Q: How can a small protein cover an exposed hydrophobic helix while satisfying the polar strand edge and loops nearby? The target is gamma-glutamylcyclotransferase from Bdelloidea.

Target: MNTFNYFGYASNLKESLLEERIGNDHPISVNIGRLNDYQFRFNHKQIDGYGRANIVPMKGSYVNGLVYVINEKHKDYLLKTEPGYKIIEVNIELDCDHSIIQAMTFIDETNIQQDFLPSNEYLQTIINGAKDHHFSKDYIDYIISIANNEQGRRSVINLSEAHNIFFYCGLLLKYEAKYESSFY

Starting 64-residue minibinder: MKPQLYITFKKDYEKGTVEVKAEFYDEKGNLESEQSKILNEEQKEKIRELFGYIPNGTFEVLLD

Here is the predicted structure of the unmutated complex.
């Protein structure tokens, strides 16, 4: 039996969805893996304007996902489910033993400088797939932060930046009596 | 133990809106006050000028 390795990093983290995309069959095996030196983004624009998942080269970053071993007979069916992406071969570090295996994956290599918001349903599918496979909370929070921000978000701002936000947005907080000089 | 101030930008991509919310917690961790509003287009542009993008997420404000 001839097989191929497929690295899924987005909606195909839901095994039931992967099964539909290989003709309502089951993968031979599923293993957690990591694609090093790539960054997860929502910079593949669909015709409806929503963002779809993508990966871009980024030294020091990584993308978690699943390596599916699939009967070769399903390859053409799987490829048809991802119009607008290209196929590349990538090296995946398996979680279980840190061995390196080669897998195919989908990438959009167009040079898109802007991220697009994923639909709530699409994002939730990715998050639920990640939870099904017990991806770390830090990784799941990172994916959510990518959906919410163009890049790794700042978690801290200084008072000067906060003051500018309050000024531009017309925010005044009534609790500031004892800190009023700190906010103006 | 320390008072805490958070500012959250939340994008609603279906409605095309950006909400900003500020939350202040006192030294005991109680929510003392909260205010939010939907940004108009001019306010969005001012925020984009400030950060280079419109943020989407929560900031902790350094009070010291």
């Amino acid at each position: 039996m001839n097989t191929f390795n497929y690295f899924g990093y987005a909606s195909n983290l839901k095994e039931s969805l992967l099964e539909e995309r290989i003709g309502n069959d089951h993968p031979i095996s599923v293993n957690i893996g990591r694609l090093n030196d790539y960054q997860f983004r929502f910079n593949h624009k669909q015709i409806d304007g929503y963002g779809r998942a993508n990966i871009v080269p980024m030294k020091g970053s990584y993308v978690n996902g699943l390596v599916y071993v699939i009967n070769e007979k399903h390859k053409d069916y799987l490829l048809k489910t991802e119009p607008g992406y290209k196929i590349i071969e990538v090296n995946i570090e398996l979680d279980c033993d840190h061995s390196i295996i080669q897998a195919m994956t989908f990438i959009d290599e167009t040079n898109i400088q802007q991220d697009f918001l994923p639909s709530n349903e699409y994002l939730q599918t990715i998050i639920n797939g990640a939870k099904d496979h017990h991806f770390s909370k830090d990784y799941i929070d990172y994916i959510i932060s990518i959906a919410n921000n163009e890049q790794g978000r700042r978690s801290v701002i200084n008072l000067s930046e906060a003051h500018n936000i309050f000024f531009y947005c017309g925010l005044l907080l009534k609790y500031e009596a004892k800190y009023e000089s700190s906010f103006y | 133990m320390k008072p805490q101030l958070y500012i959250t930008f939340k994008k609603d991509y279906e409605k095309g809106t950006v909400e900003v919310k500020a939350e202040f917690y006192d030294e005991k961790g109680n929510l003392e006050s909260e205010q939010s509003k939907i940004l108009n287009e001019e306010q969005k542009e001012k925020i984009r000028e400030l950060f280079g993008y419109i943020p989407n997420g929560t900031f902790e404000v350094l009070l010291d």

A: The starting design lays nonpolar side chains against target I165, F166 and C169, and pairs a strand with target S155 and I157. All structures and outcomes here are computed, not measured. Mutated positions are the binder's; the residues they touch are the target's.

Q: What happens to affinity with S to Y at position 33, E to I at 34 and T to D at 58? Strand residues S33 and E34 graze L173, and T58 grazes R153.

A: Predicted affinity falls. No reliable pose emerges to explain why, and the start remains the working design.

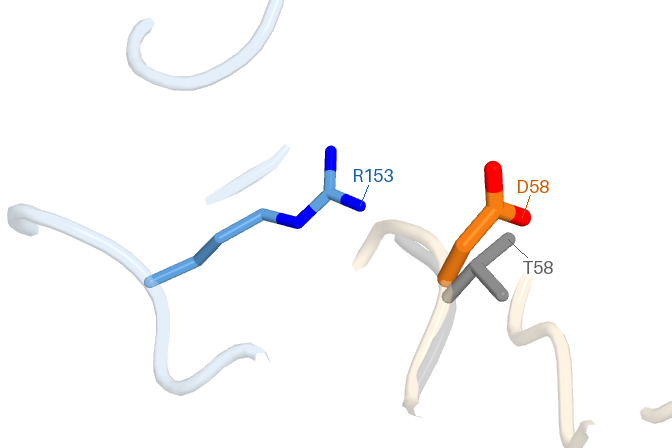
T to D at 58 near target R153, overlaid on the earlier pose, with the old side chain gray, the new orange and the target blue. Throughout, dashed lines are the polar contacts of just the one model drawn; the text follows the consensus of the predictions, so the two can differ.

Q: What is the expected effect of I to F at position 7, K to R at 46 and L to N at 50? I7 touches A162, I165 and F166; helix residues K46 and L50 touch Y168 and N164.

A: They are expected to diminish binding. The pose is uncertain, but phenylalanine may crowd the target helix.

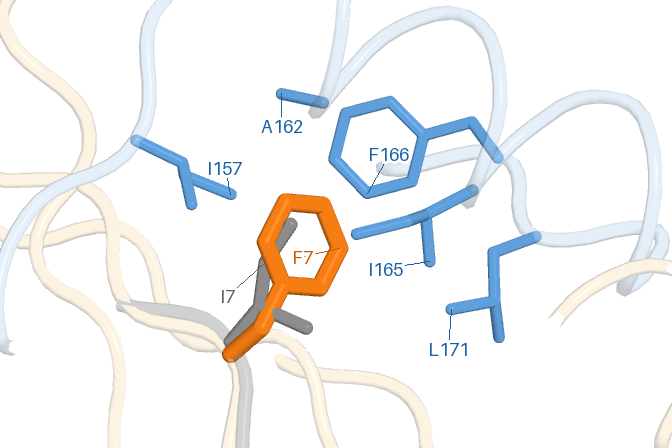
I to F at 7, overlaid near target A162, I165 and F166.

Q: Do K to P at position 11, Y to F at 13 and G to E at 57 leave binding unchanged? None has a steady contact.

A: No, predicted binding goes up, and this becomes the working design. The pose shifts: P11 meets L117 and N148, F13 nestles among L117, P118, L123 and A147, and E57 touches R153 and hydrogen-bonds to S155. Together they probably help by extending the interface.

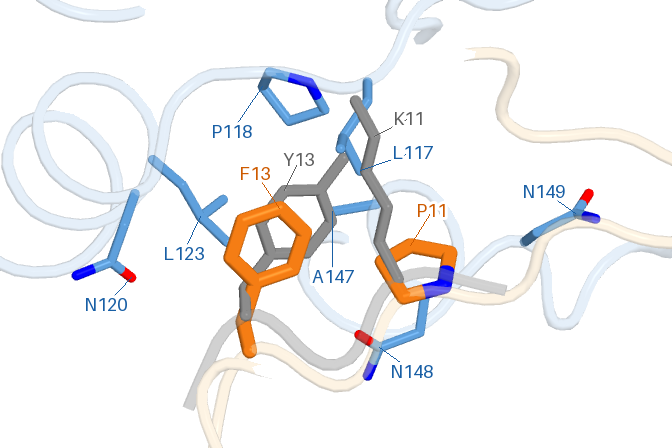
Y to F at 13 and K to P at 11, near target L117, L123 and N148.

Q: True or false: F to Y at position 9, S to N at 33 and E to R at 57 would boost affinity. F9 touches I165 and N149, S33 grazes L173, and E57 bonds to S155.

A: False; modelled affinity goes down. R57 forms a salt bridge with E150 but sits near positive R153, and P11 loses its contacts as the pose shifts. Repulsion may contribute.

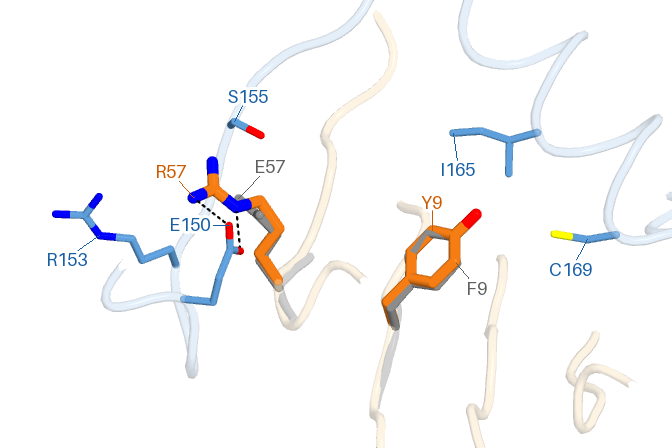
E to R at 57 and F to Y at 9, near target E150, R153 and I165.

Q: What happens with D to S at position 12, I to E at 54 and E to S at 57? D12 grazes N148, I54 packs and pairs backbones with L117, and E57 touches R153 and S155.

A: Predicted affinity falls. E54 trades L117 for Y50 and N120, while neither serine holds a contact. The binder's loop probably loses its anchors.

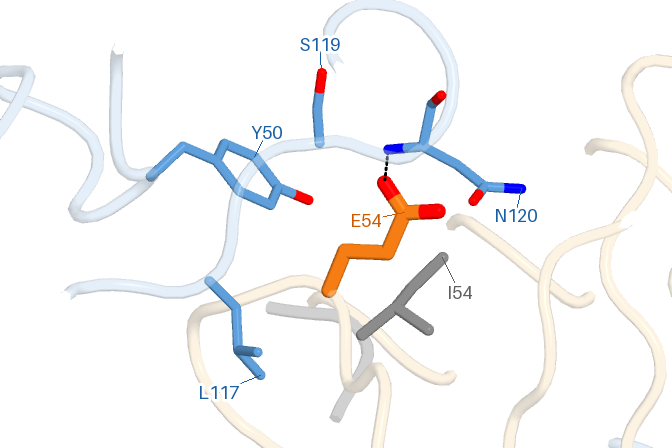
I to E at 54, near target Y50, L117 and N120.

Q: What should I expect from A to I at position 22, I to L at 54 and E to D at 57? A22 touches F166 and L173; the loop residues hold L117, R153 and S155.

A: Essentially no effect is expected, so the working design stays. I22 touches F166 and L171, L54 keeps L117, and D57 keeps S155 while forming a salt bridge with R153. Preserving the chemistry seems sufficient.

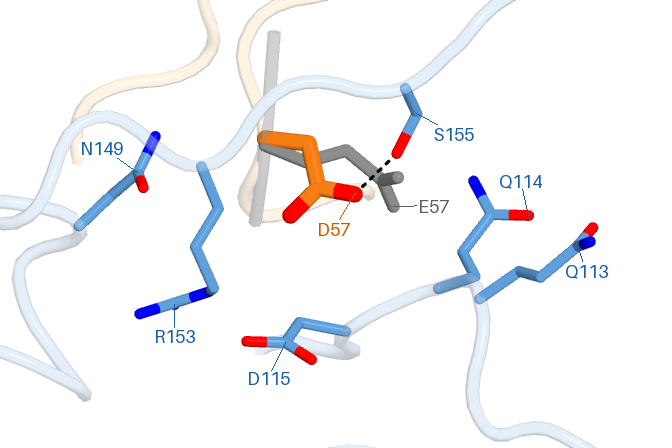
E to D at 57, near target R153 and S155.

Q: Is binding unchanged by P to K at position 11, Q to N at 35 and E to G at 57? P11 touches L117 and N148, Q35 touches L171 and L172, and E57 bonds to S155.

A: No, computed binding goes down. N35 keeps its contacts, but K11 only grazes N148 and G57 disengages, suggesting that the reversions are responsible.

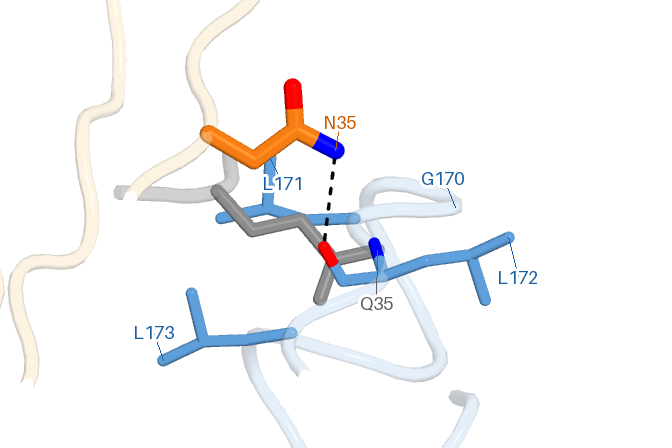
Q to N at 35, near target L171 and L172.

Q: True or false: E to I at position 32, Y to A at 53 and T to Y at 58 would boost affinity. E32 has no steady partner, Y53 touches K45, G49, Q114 and F116, and T58 pairs backbones with R153 and S155.

A: True, predicted affinity rises sharply, and all three carry forward. A53 exchanges Q114 for Y50, Y58 keeps the pairing, and I32 stays unengaged. A smaller residue at 53 may let the loop settle, though no mutation is isolated.

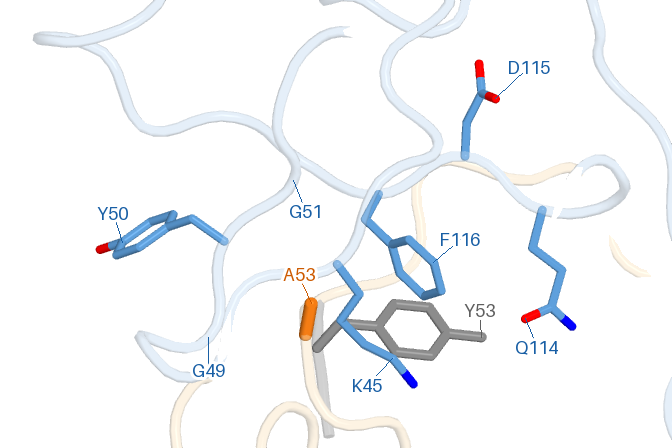
Y to A at 53, near target K45, Y50 and F116.

Q: What happens with F to Y at position 24, K to L at 37 and E to Q at 57? F24 touches Y175 and Y179, K37 bonds to C169's backbone, and E57 now bonds to D115 and S155.

A: Predicted affinity falls steeply. Y24 trades Y179 for E176, leucine cannot supply lysine's hydrogen bond, and Q57 bonds to R154's backbone instead. Any of these could matter.

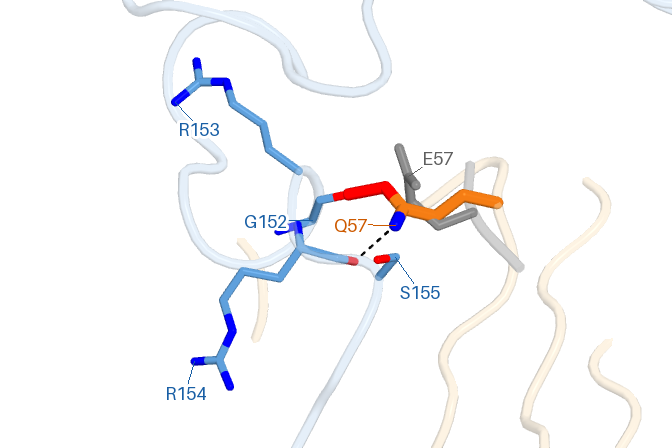
E to Q at 57, near target R154 and S155.

Q: What is expected from E to A at position 34, R to K at 48 and E to F at 57? E34 grazes L173, R48 bonds to G49 and Y50, and E57 to D115 and S155.

A: Binding is expected to diminish. K48 and F57 still touch those partners but lose the hydrogen bonds, which packing apparently cannot replace.

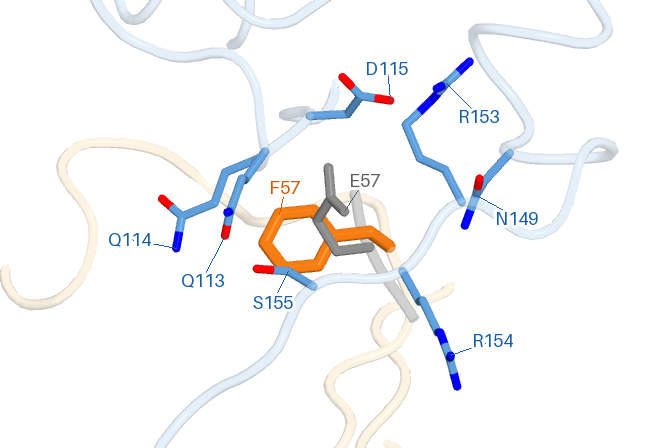
E to F at 57, near target Q114, D115 and S155.

Q: Do D to S at position 12, L to Y at 39 and F to I at 59 leave binding unchanged? D12 grazes N148, L39 rests on C169, and F59 on S155 and I157.

A: No, predicted binding drops greatly, with no dependable pose. Reshaping two nonpolar contacts may spoil the fit.

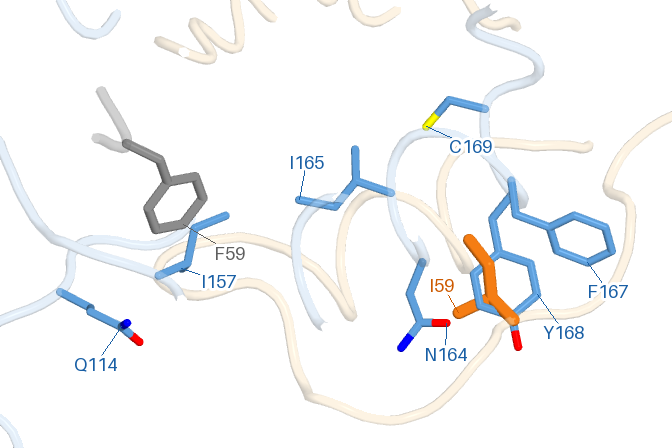
F to I at 59, overlaid near target I157 and I165.

Q: True or false: P to K at position 11, F to L at 13 and Y to T at 58 would boost affinity. P11 and F13 cover the patch around L117, and Y58 pairs with the target strand.

A: False; modelled affinity goes far down. K11 touches L117 and N120, and T58 keeps the pairing, but L13 retains only L123. Losing the ring's broad coverage is a likely cause.

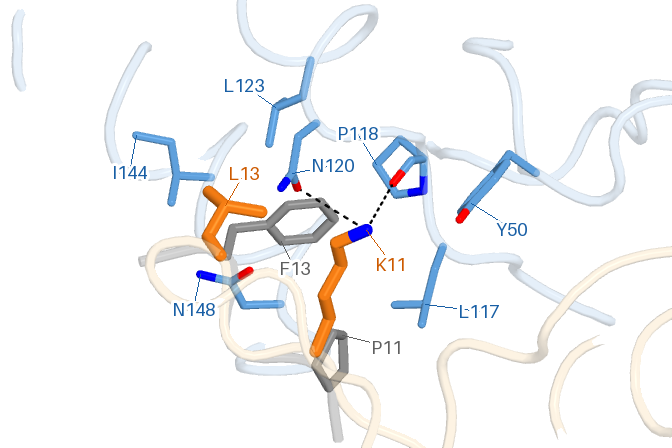
F to L at 13 and P to K at 11, near target L117, N120 and L123.

Q: What happens with A to S at position 22, L to R at 39 and Y to A at 58? Their packing partners include F166, C169 and R154, respectively.

A: Predicted affinity plunges, and the pose is unresolved. Polar groups at 22 and 39 may suit the hydrophobic helix poorly.

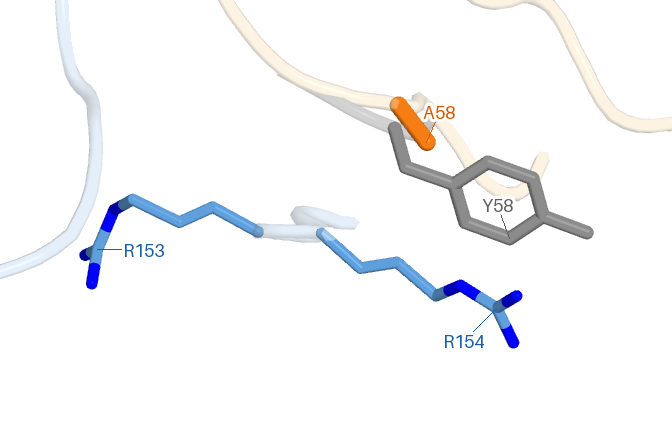
Y to A at 58, near target R153 and R154.

Q: What should I expect from A to I at position 22, L to A at 39 and A to K at 53? A22 touches F166, L39 touches C169, and A53 lies against K45 and F116.

A: Much weaker binding is expected, without a trustworthy pose. Isoleucine at 22 is tolerated in an earlier variant, so suspicion falls on lost packing at 39 or a long cation beside target K45.

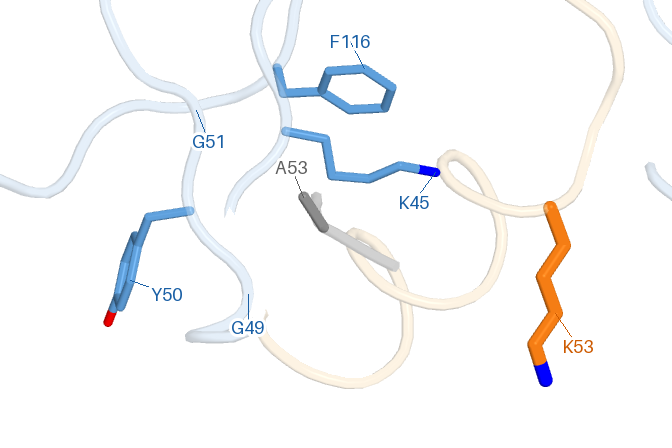
A to K at 53, overlaid near target K45, Y50 and F116.

Q: Is binding unchanged by E to K at position 19, N to T at 40 and Y to T at 58? Only Y58 has steady contacts, with R153 through S155.

A: No, computed binding goes up, giving a new working design. T58 keeps those contacts, K19 and T40 make none, and binder F59 gains I165. The contacts offer no clear explanation.

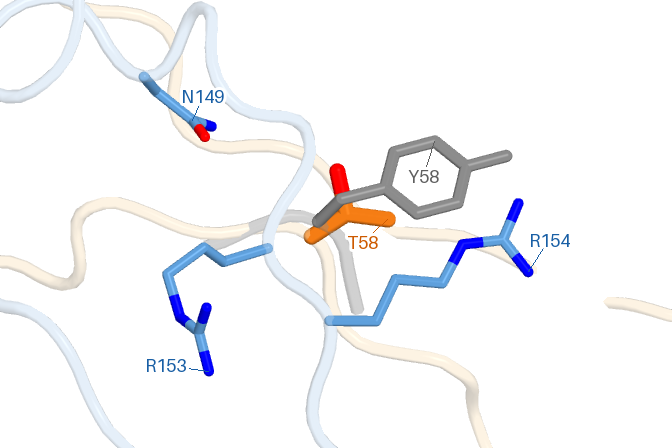
Y to T at 58, near target R153 and R154.

Q: True or false: K to S at position 46, G to E at 52 and V to M at 61 would boost affinity. K46 touches Y168, G52 grazes K45, and V61 sits against I157, L159 and A162.

A: False; predicted affinity drops sharply. No pose is reliable, so crowding at 52 or 61 and lost packing at 46 remain guesses.

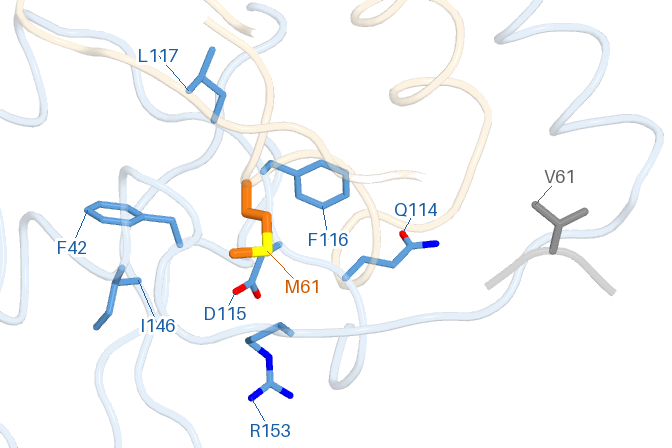
V to M at 61, overlaid on the earlier pose, with target F116, L117 and I146.

Q: What happens with F to M at position 24, D to N at 26 and P to F at 55? F24 touches Y175 and Y179, D26 grazes Y179, and P55 grazes D115 and F116.

A: Predicted affinity falls heavily. M24 and N26 lose Y179, while F55 reaches L123 and R153. Binder F9 and K10 lose hydrogen bonds, perhaps because the new ring rearranges the loop.

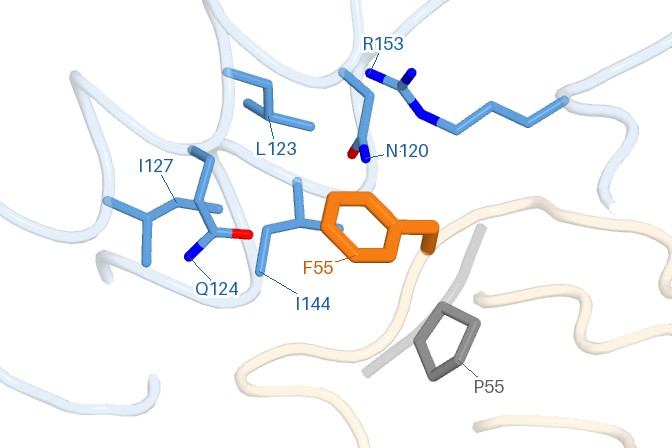
P to F at 55, near target L123 and R153.

Q: Which design is best overall?

A: The variant that adds K19 and T40 and restores T58, predicted to bind far better than the start. It also carries P11, F13, I32, A53 and E57.

Sequence: MKPQLYITFKPDFEKGTVKVKAEFYDEKGNLISEQSKILTEEQKEKIRELFGAIPNETFEVLLD

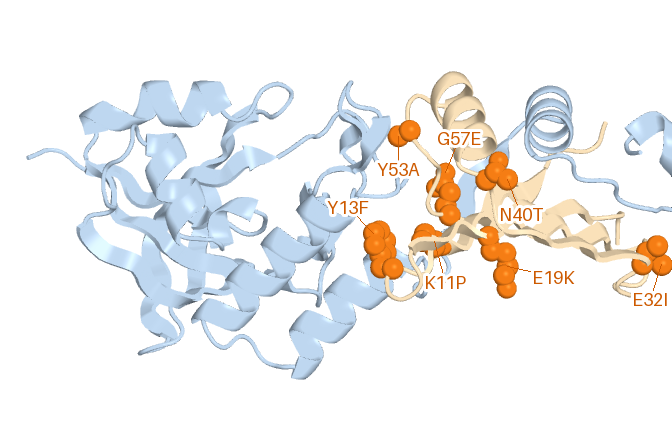
The final complex, with the target pale blue, the binder pale orange and side chains differing from the start as orange spheres.

Q: What does this target want from a binder?

A: The predictions favor nonpolar binder residues I7, F9, L39 and V61 against the target helix, F24 against target Y175 and Y179, and backbone pairing through positions 58, 60 and 62. Around target F116 and L117, they favor proline at 11, phenylalanine at 13, a small residue at 53 and an aliphatic one at 54. Position 57 does best with an acid that hydrogen-bonds to target S155.

They disfavor variants that replace L39 or F24, shrink F13, put lysine at 53 or remove the acid at 57. Because the mutations come in groups, each preference remains an inference.